# Fitting a minibinder to an ArsR family regulator

The binder covers a patch of helices, strands and loops on an ArsR family transcriptional regulator from Ligilactobacillus. Part of this surface is polar, with glutamine, asparagine and tyrosine side chains, and part is hydrophobic, with leucine, isoleucine and valine. Every structure here is computed, so each effect on binding is a prediction, not a measurement.

Target: METINARKYSEQLYGELAKIGKCLSSSRRLELLELLTQCEKTVENLAHETQMSIANTSKHLQVLYGANLVRRRKNGNFVVYSLASKNVATLADSLKTVGEERLAEIKELQADLFQAELTLTKAKALQANKNALFLDVRPQDEYQAGHIQGALNIPIAQLEEHFTVLPNDQVIIVYCRGKMCSYAKVATKLLKKKGYKAYSLDYSYYDWVTDKK

Starting binder: GEAEAERLVKRAARENPYVFLQVLQEALYAMRDERDGKAFARRIFSDPEVRAALGPKRTRAWRKFFLGQ

Structure prediction before any mutation:
Amino acid sequence: METINARKYSEQLYGELAKIGKCLSSSRRLELLELLTQCEKTVENLAHETQMSIANTSKHLQVLYGANLVRRRKNGNFVVYSLASKNVATLADSLKTVGEERLAEIKELQADLFQAELTLTKAKALQANKNALFLDVRPQDEYQAGHIQGALNIPIAQLEEHFTVLPNDQVIIVYCRGKMCSYAKVATKLLKKKGYKAYSLDYSYYDWVTDKK
Amino acid sequence: GEAEAERLVKRAARENPYVFLQVLQEALYAMRDERDGKAFARRIFSDPEVRAALGPKRTRAWRKFFLGQ
Repeated sequence: METINARKYSEQLYGELAKIGKCLSSSRRLELLELLTQCEKTVENLAHETQMSIANTSKHLQVLYGANLVRRRKNGNFVVYSLASKNVATLADSLKTVGEERLAEIKELQADLFQAELTLTKAKALQANKNALFLDVRPQDEYQAGHIQGALNIPIAQLEEHFTVLPNDQVIIVYCRGKMCSYAKVATKLLKKKGYKAYSLDYSYYDWVTDKK
Repeated sequence: GEAEAERLVKRAARENPYVFLQVLQEALYAMRDERDGKAFARRIFSDPEVRAALGPKRTRAWRKFFLGQ
């Protein structure tokens, strides 16, 4: 007859789970996970988008890989990273939601920037009746991985040079990665200054497809 | 292929210039080689029907957007 030590079982189980928590205790690794929720990316792309060295980026990715939170594959001469599962994406999203609900500093930062928002319901109505052009200001790889149907892509770094391609007689709905990223608001402010009827959608493409409330 | 993409892009130009813009971008993003994409864009913006559908101002601005000139 085998005796189960309930206390030792719990200690071992929560000890393993704590390894995942440890991976999440770095602002850099949270940023990497957030970018990988958008699409798979090379080490070079992640380094560029986080403004880290390639060496430092690779070091953080190895920590995430060791905890089985990301996968990697070779694509030509590049190593490409992706999230290990949909559950990792859900975890990253839940962490953001908890932070937005419970951390006063996040609320204050977002309240200063996101005072007037377009709701998902209204934006979907505008798309359905074809009365707005959606503008995706994310990098090309994120757009190609999935975007609001009919959206045009002008990455934020290129917008000031190329905004004249946009219609000045239509409503323009600008989106990026949601409230963790200020680029939709920055782009909207630029376009309004240039005389366009622009509004920011402060939701990500994943918020759009999951109909987040 | 390129022939099918060209037909779709030219059809979009006749229907709605902003549909043309989105369709051309999708076609160029799908091309593996940047040189092939630029050659395709040059051919599209040289087409008289496309130029007539867009007009001179849009043709100039949109060509610059895709070709970087």

The binder has 69 residues, so every higher number belongs to the target. Its helices 2 and 5 form the starting interface. Each candidate is made from, and compared with, the best design so far.

## The contact helices and their surroundings

Does the binder lose or gain affinity with Q22→K, Y29→T, A61→L and F65→S?

It loses a great deal of predicted affinity. In the starting design, Y29 lies against the target's Q140, Y143, Q144 and N153, and F65 against I154, H162 and V165. Q22 meets G150, while A61 grazes T164 and V165. The candidate cannot be placed reliably on the target. Removing two aromatic rings is a plausible cause, but no swap is tested alone.

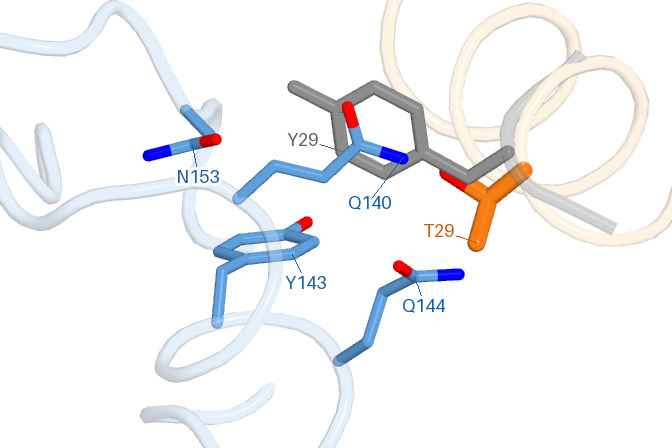
Y29→T, laid onto the earlier design's pose, with the old side chain gray, the new one orange and target residues Q140, Y143, Q144 and N153 blue. The close-ups each come from a single predicted structure, whose polar contacts are dashed; a bond that most other predictions lack is treated as absent in the text.

With V19→A, E34→K, W62→F and K64→R, does binding drop?

No, predicted binding climbs, and all four swaps are carried forward. K64 only brushed the target, whereas R64 forms a salt bridge with E161 and a hydrogen bond to its backbone, both well suited to arginine's guanidinium group. F62 keeps tryptophan's contact with V165, and positions 19 and 34 stay off the interface. Elsewhere, Y18 gains L166 and F65 loses V165. The credit belongs to the set.

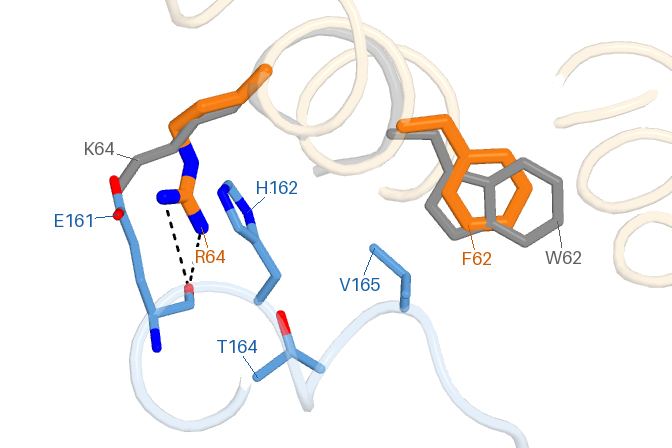
K64→R and W62→F beside target residues E161, H162, T164 and V165.

What happens to binding with R32→P, R35→E and K57→R?

Modelled binding increases, making this the best design so far. None of these positions touches the target steadily, before or after, but F65 regains V165. Proline may stiffen the loop at position 32, though that is a guess.

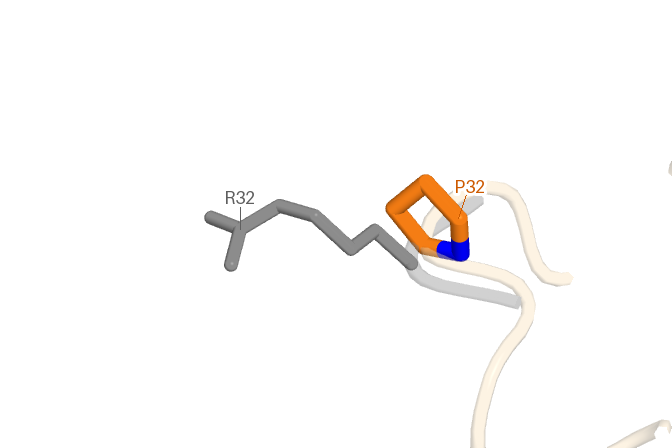
R32→P, with no target residue close enough to draw.

Weaker or stronger: the binder with L21→P?

Weaker, by prediction. L21 reaches from helix 2 to the target's L152 and V165, while proline keeps only L152. Y18 trades L166 for a hydrogen bond to D169, and R64 loses its salt bridge. Proline probably both shortens the hydrophobic reach and strains the helix.

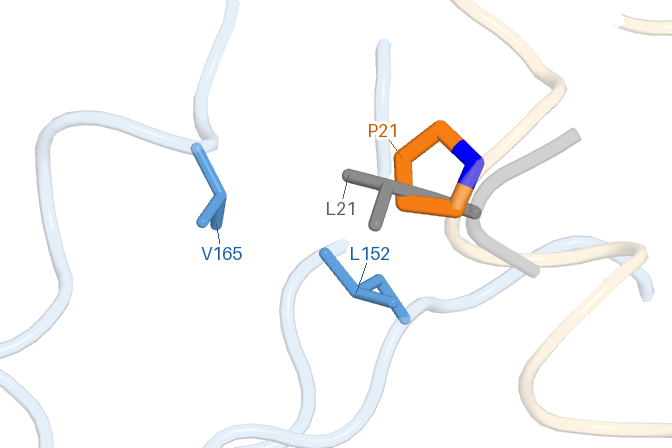
L21→P beside target residues L152 and V165.

Do E6→A, D36→R and Q69→E make the binder less effective?

No, it is predicted to be about equally effective, and the swaps are not kept. All three positions lack steady target contacts. R64's salt bridge disappears, which suggests that this pairing is not essential.

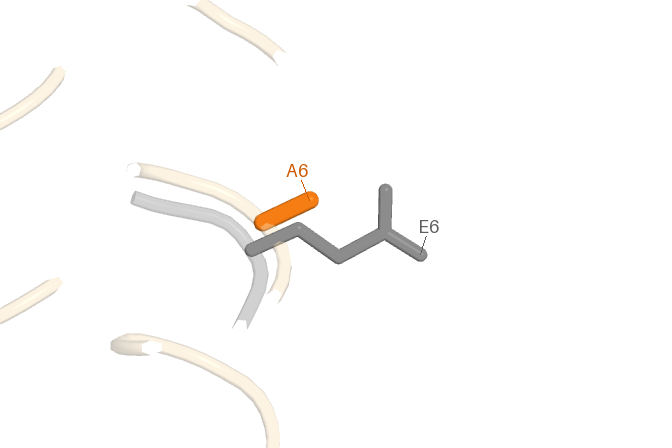
E6→A, with no target residue near enough to show.

Would one expect F62→Y to bind less well?

Yes, weaker binding is expected. Tyrosine still rests on the target's V165 and adds a hydrogen bond to its backbone, but Y18 loses L166. Accommodating the hydroxyl may cost more than the new bond returns.

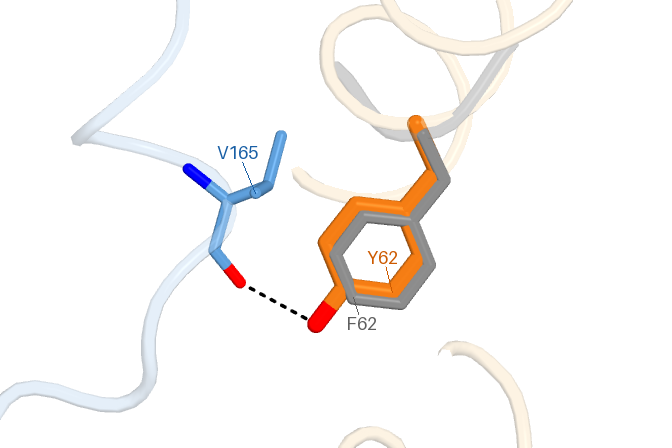
F62→Y beside target residue V165.

## Helix 2 and the polar patch

Is affinity lost or gained with Y29→S?

Predicted affinity is lost, by a wide margin. Besides its broad packing, Y29 hydrogen-bonds to the target's N153 and, through its own backbone, to Q144. Serine merely skims Y143 and Q144. Q25 picks up Y143, and F65 loses V165. This lone swap suggests that a small hydroxyl side chain cannot replace the large ring.

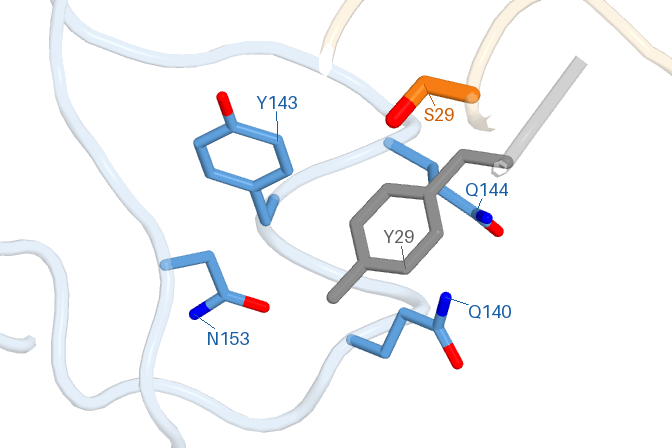
Y29→S beside target residues Q140, Y143, Q144 and N153.

Does binding drop with Y18→I, Q22→I, Y29→E and R64→N?

Yes, computed binding drops sharply. E29 keeps Y143 and Q144 but loses Q140, N153 and tyrosine's hydrogen bonds. I18 misses L166, I22 shifts from G150 to L152, and neutral N64 cannot form the salt bridge. The unchanged E26 also loses its hydrogen bonds to Y143 and H147, so the damage is widespread.

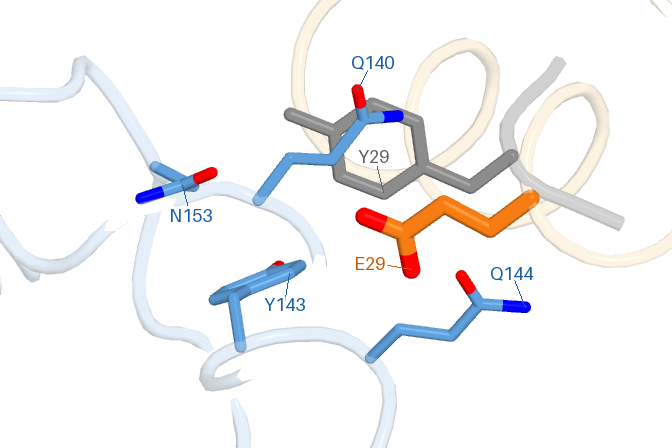
Y29→E beside target residues Q140, Y143, Q144 and N153.

What do Q22→S, Q25→H and F62→W do to binding?

Predicted binding decreases greatly. Q25 normally lies against the target's N153 and hydrogen-bonds to its backbone, while Q22 meets G150 and F62 meets V165. Histidine may not match glutamine's flexible reach, but without a dependable model of the complex, the new contacts are unknown.

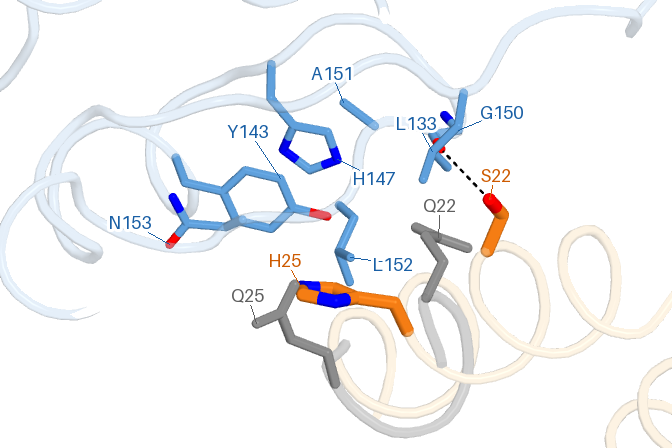
Q25→H and Q22→S near target residues including G150, L152 and N153.

Is the binder weaker or stronger with Q22→H, F62→W and F65→T?

Much weaker, as modelled. H22 keeps G150 and adds hydrogen bonds to Y143 and the backbone of A151, and W62 still meets V165. However, the smaller T65 loses I154, Y18 loses L166, and R64's salt bridge goes. The added polar bonds apparently cannot offset these losses.

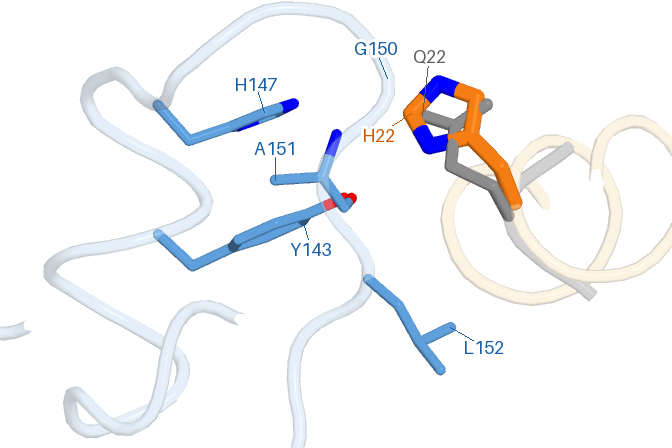
Q22→H near target residues including Y143, G150 and A151.

Is the binder less effective with A3→R, E26→R, Y29→Q and M31→A?

Yes, it is predicted to be far less effective, and no trustworthy bound arrangement emerges. Positions 3 and 31 had no steady contacts. Likelier causes are the loss of the Y29 ring and the reversed charge at position 26, where glutamate bonded to the target's Y143 and H147.

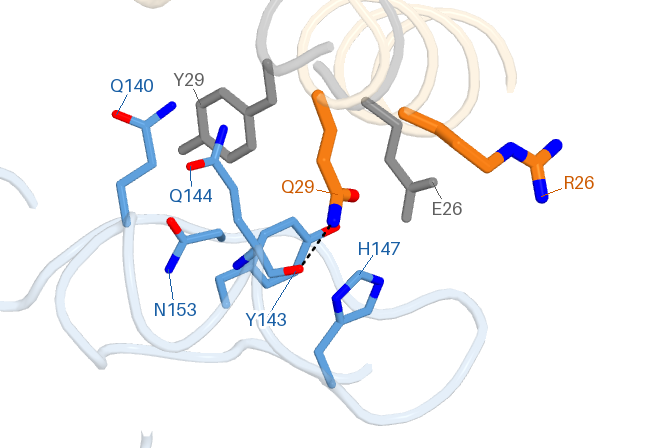
Y29→Q and E26→R near target residues Q140, Y143, Q144, H147 and N153.

Should Q22→S, E26→L, Y29→F and F62→V be expected to weaken binding?

Yes, much weaker binding is anticipated. F29 retains Q140, Y143 and Q144 but loses N153 and tyrosine's hydrogen bonds. L26 touches Y143, yet its side chain cannot hydrogen-bond. V62 still meets V165, while Y18 loses L166. New hydrogen bonds, from S22 to the G150 backbone, Y18 to D169 and R58 to the V165 backbone, do not rescue the candidate.

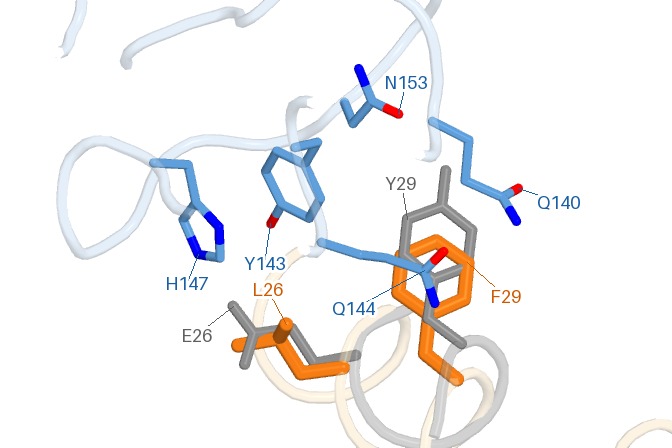
Y29→F and E26→L near target residues Q140, Y143, Q144, H147 and N153.

## The target's strand, the hydrophobic patch and the binder's framework

Do Q25→Y, F62→I and R64→Y cost affinity or add it?

They cost a great deal of predicted affinity. The replaced residues held the target's N153, V165 and E161, respectively. Tyrosine may be too bulky against the strand at N153, but the candidate's placement is too uncertain to tell.

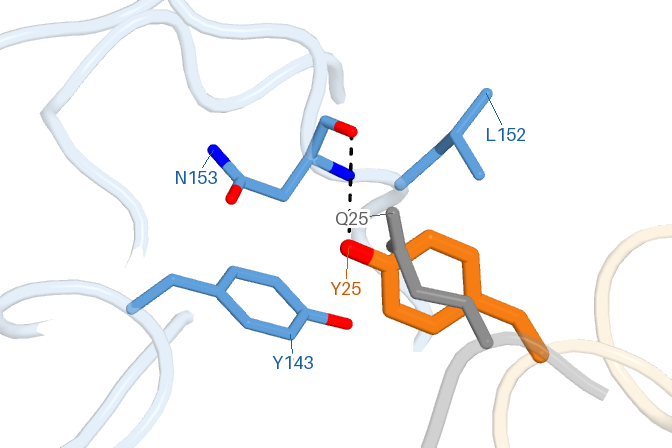
Q25→Y beside target residues Y143, L152 and N153.

Does binding drop with F62→I alone?

Yes, predicted binding drops steeply. Phenylalanine sits against the target's V165, whereas isoleucine hardly reaches it, and Y18 again loses L166. Hydrophobicity alone seems insufficient here: the ring's length and flat shape probably matter.

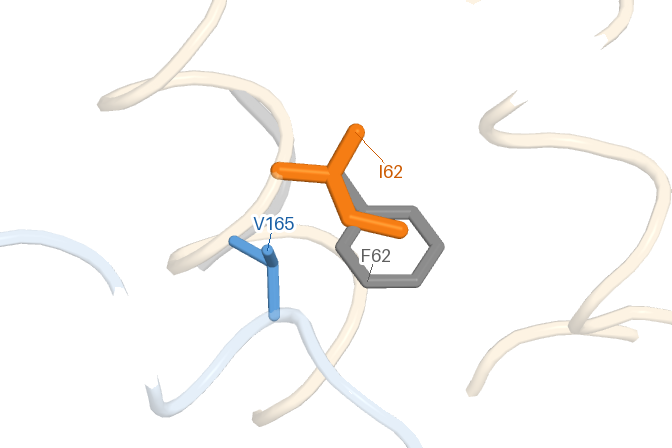
F62→I beside target residue V165.

What happens with Y18→Q, Q25→E, E26→V and Y29→W?

Computed binding decreases greatly, and the binder finds no reliable position. The swaps replace Y18, which lay on the target's L133, L166 and P167, along with helix 2's hydrogen-bonding residues. A large ring at position 29 is not enough in this combination.

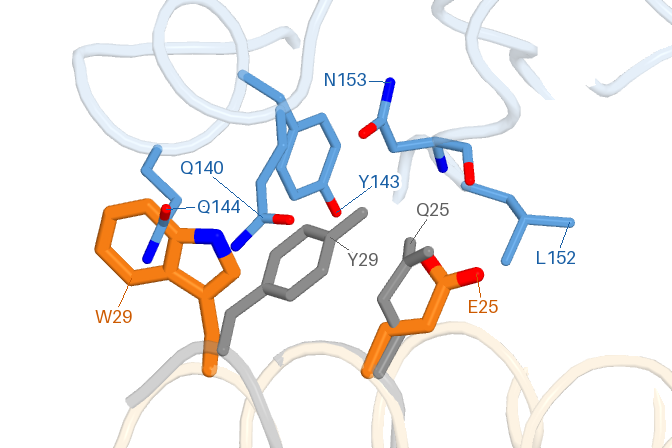
Y29→W and Q25→E, laid onto the earlier design's pose, near target residues Q140, Y143, Q144, L152 and N153.

Weaker or stronger with Y18→M, Q25→E and F62→M?

Far weaker, by prediction. Flexible methionines replace two rings that met hydrophobic target residues, and glutamate removes the side-chain hydrogen-bond donor beside N153. Either could hurt, but the modelled complex is too doubtful to say which does.

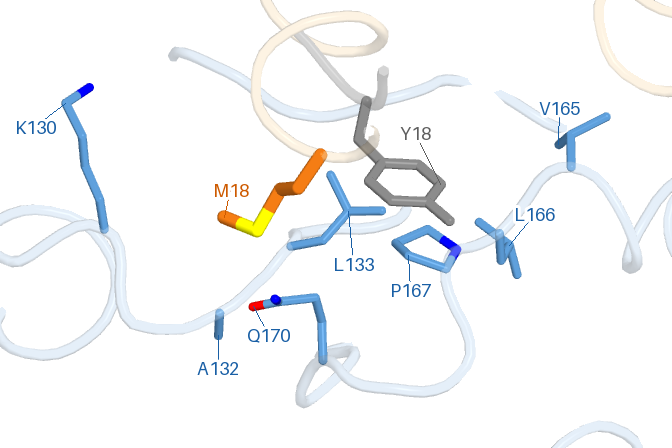
Y18→M near target residues including L133, L166 and P167.

Does A13→L make the binder less effective?

No, it is predicted to be more effective, and the swap is kept. Position 13, in helix 1, has no steady target contact with either side chain, so contacts do not explain the gain. Leucine may steady the binder's own fold.

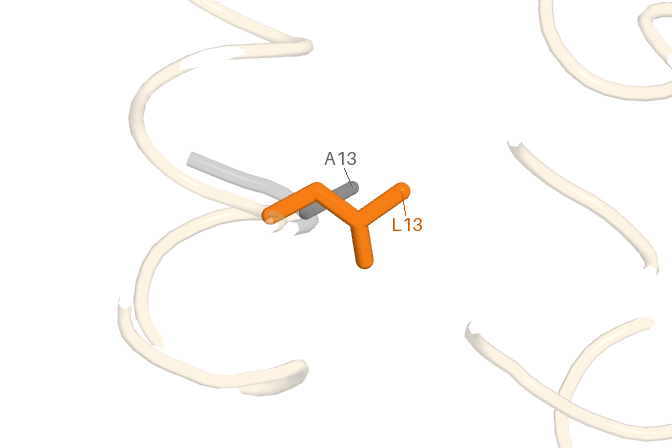
A13→L, with no target residue close enough to draw.

## The whole interface

The best design overall carries A13→L, V19→A, R32→P, E34→K, R35→E, K57→R, W62→F and K64→R. It is predicted to bind far better than the starting binder, and its interface is modelled with confidence.

Final binder: GEAEAERLVKRALRENPYAFLQVLQEALYAMPDKEDGKAFARRIFSDPEVRAALGPRRTRAFRRFFLGQ

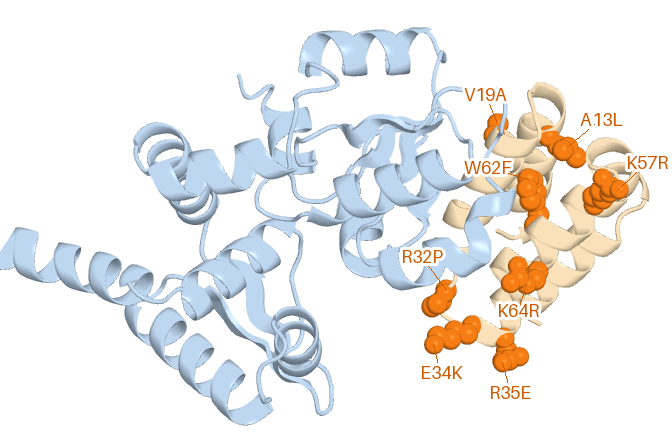
The final complex, with the target pale blue, the binder pale orange and side chains that differ from the start as orange spheres.

On the polar patch, the predictions favor tyrosine at binder position 29, combining broad packing with a hydrogen bond to the target's N153. They also favor hydrogen-bonding side chains nearby: Q25 for the N153 backbone, E26 for Y143 and H147, and Q22 for Y143. These three are only ever swapped in groups, so their separate roles are less certain.

On the hydrophobic patch, they favor leucine at 21 against L152 and V165, and phenylalanine at 62 against V165. Grouped swaps also support aromatic rings at 18, for L166 and P167, and at 65, for I154, H162 and V165. Arginine at 64 suits the nearby E161, though its salt bridge appears dispensable.

The predictions argue against proline at 21, serine at 29, tyrosine or isoleucine at 62, and giving up packing for extra hydrogen bonds. They favor leaving helix 2's contact residues intact and seeking further gains in the framework around them.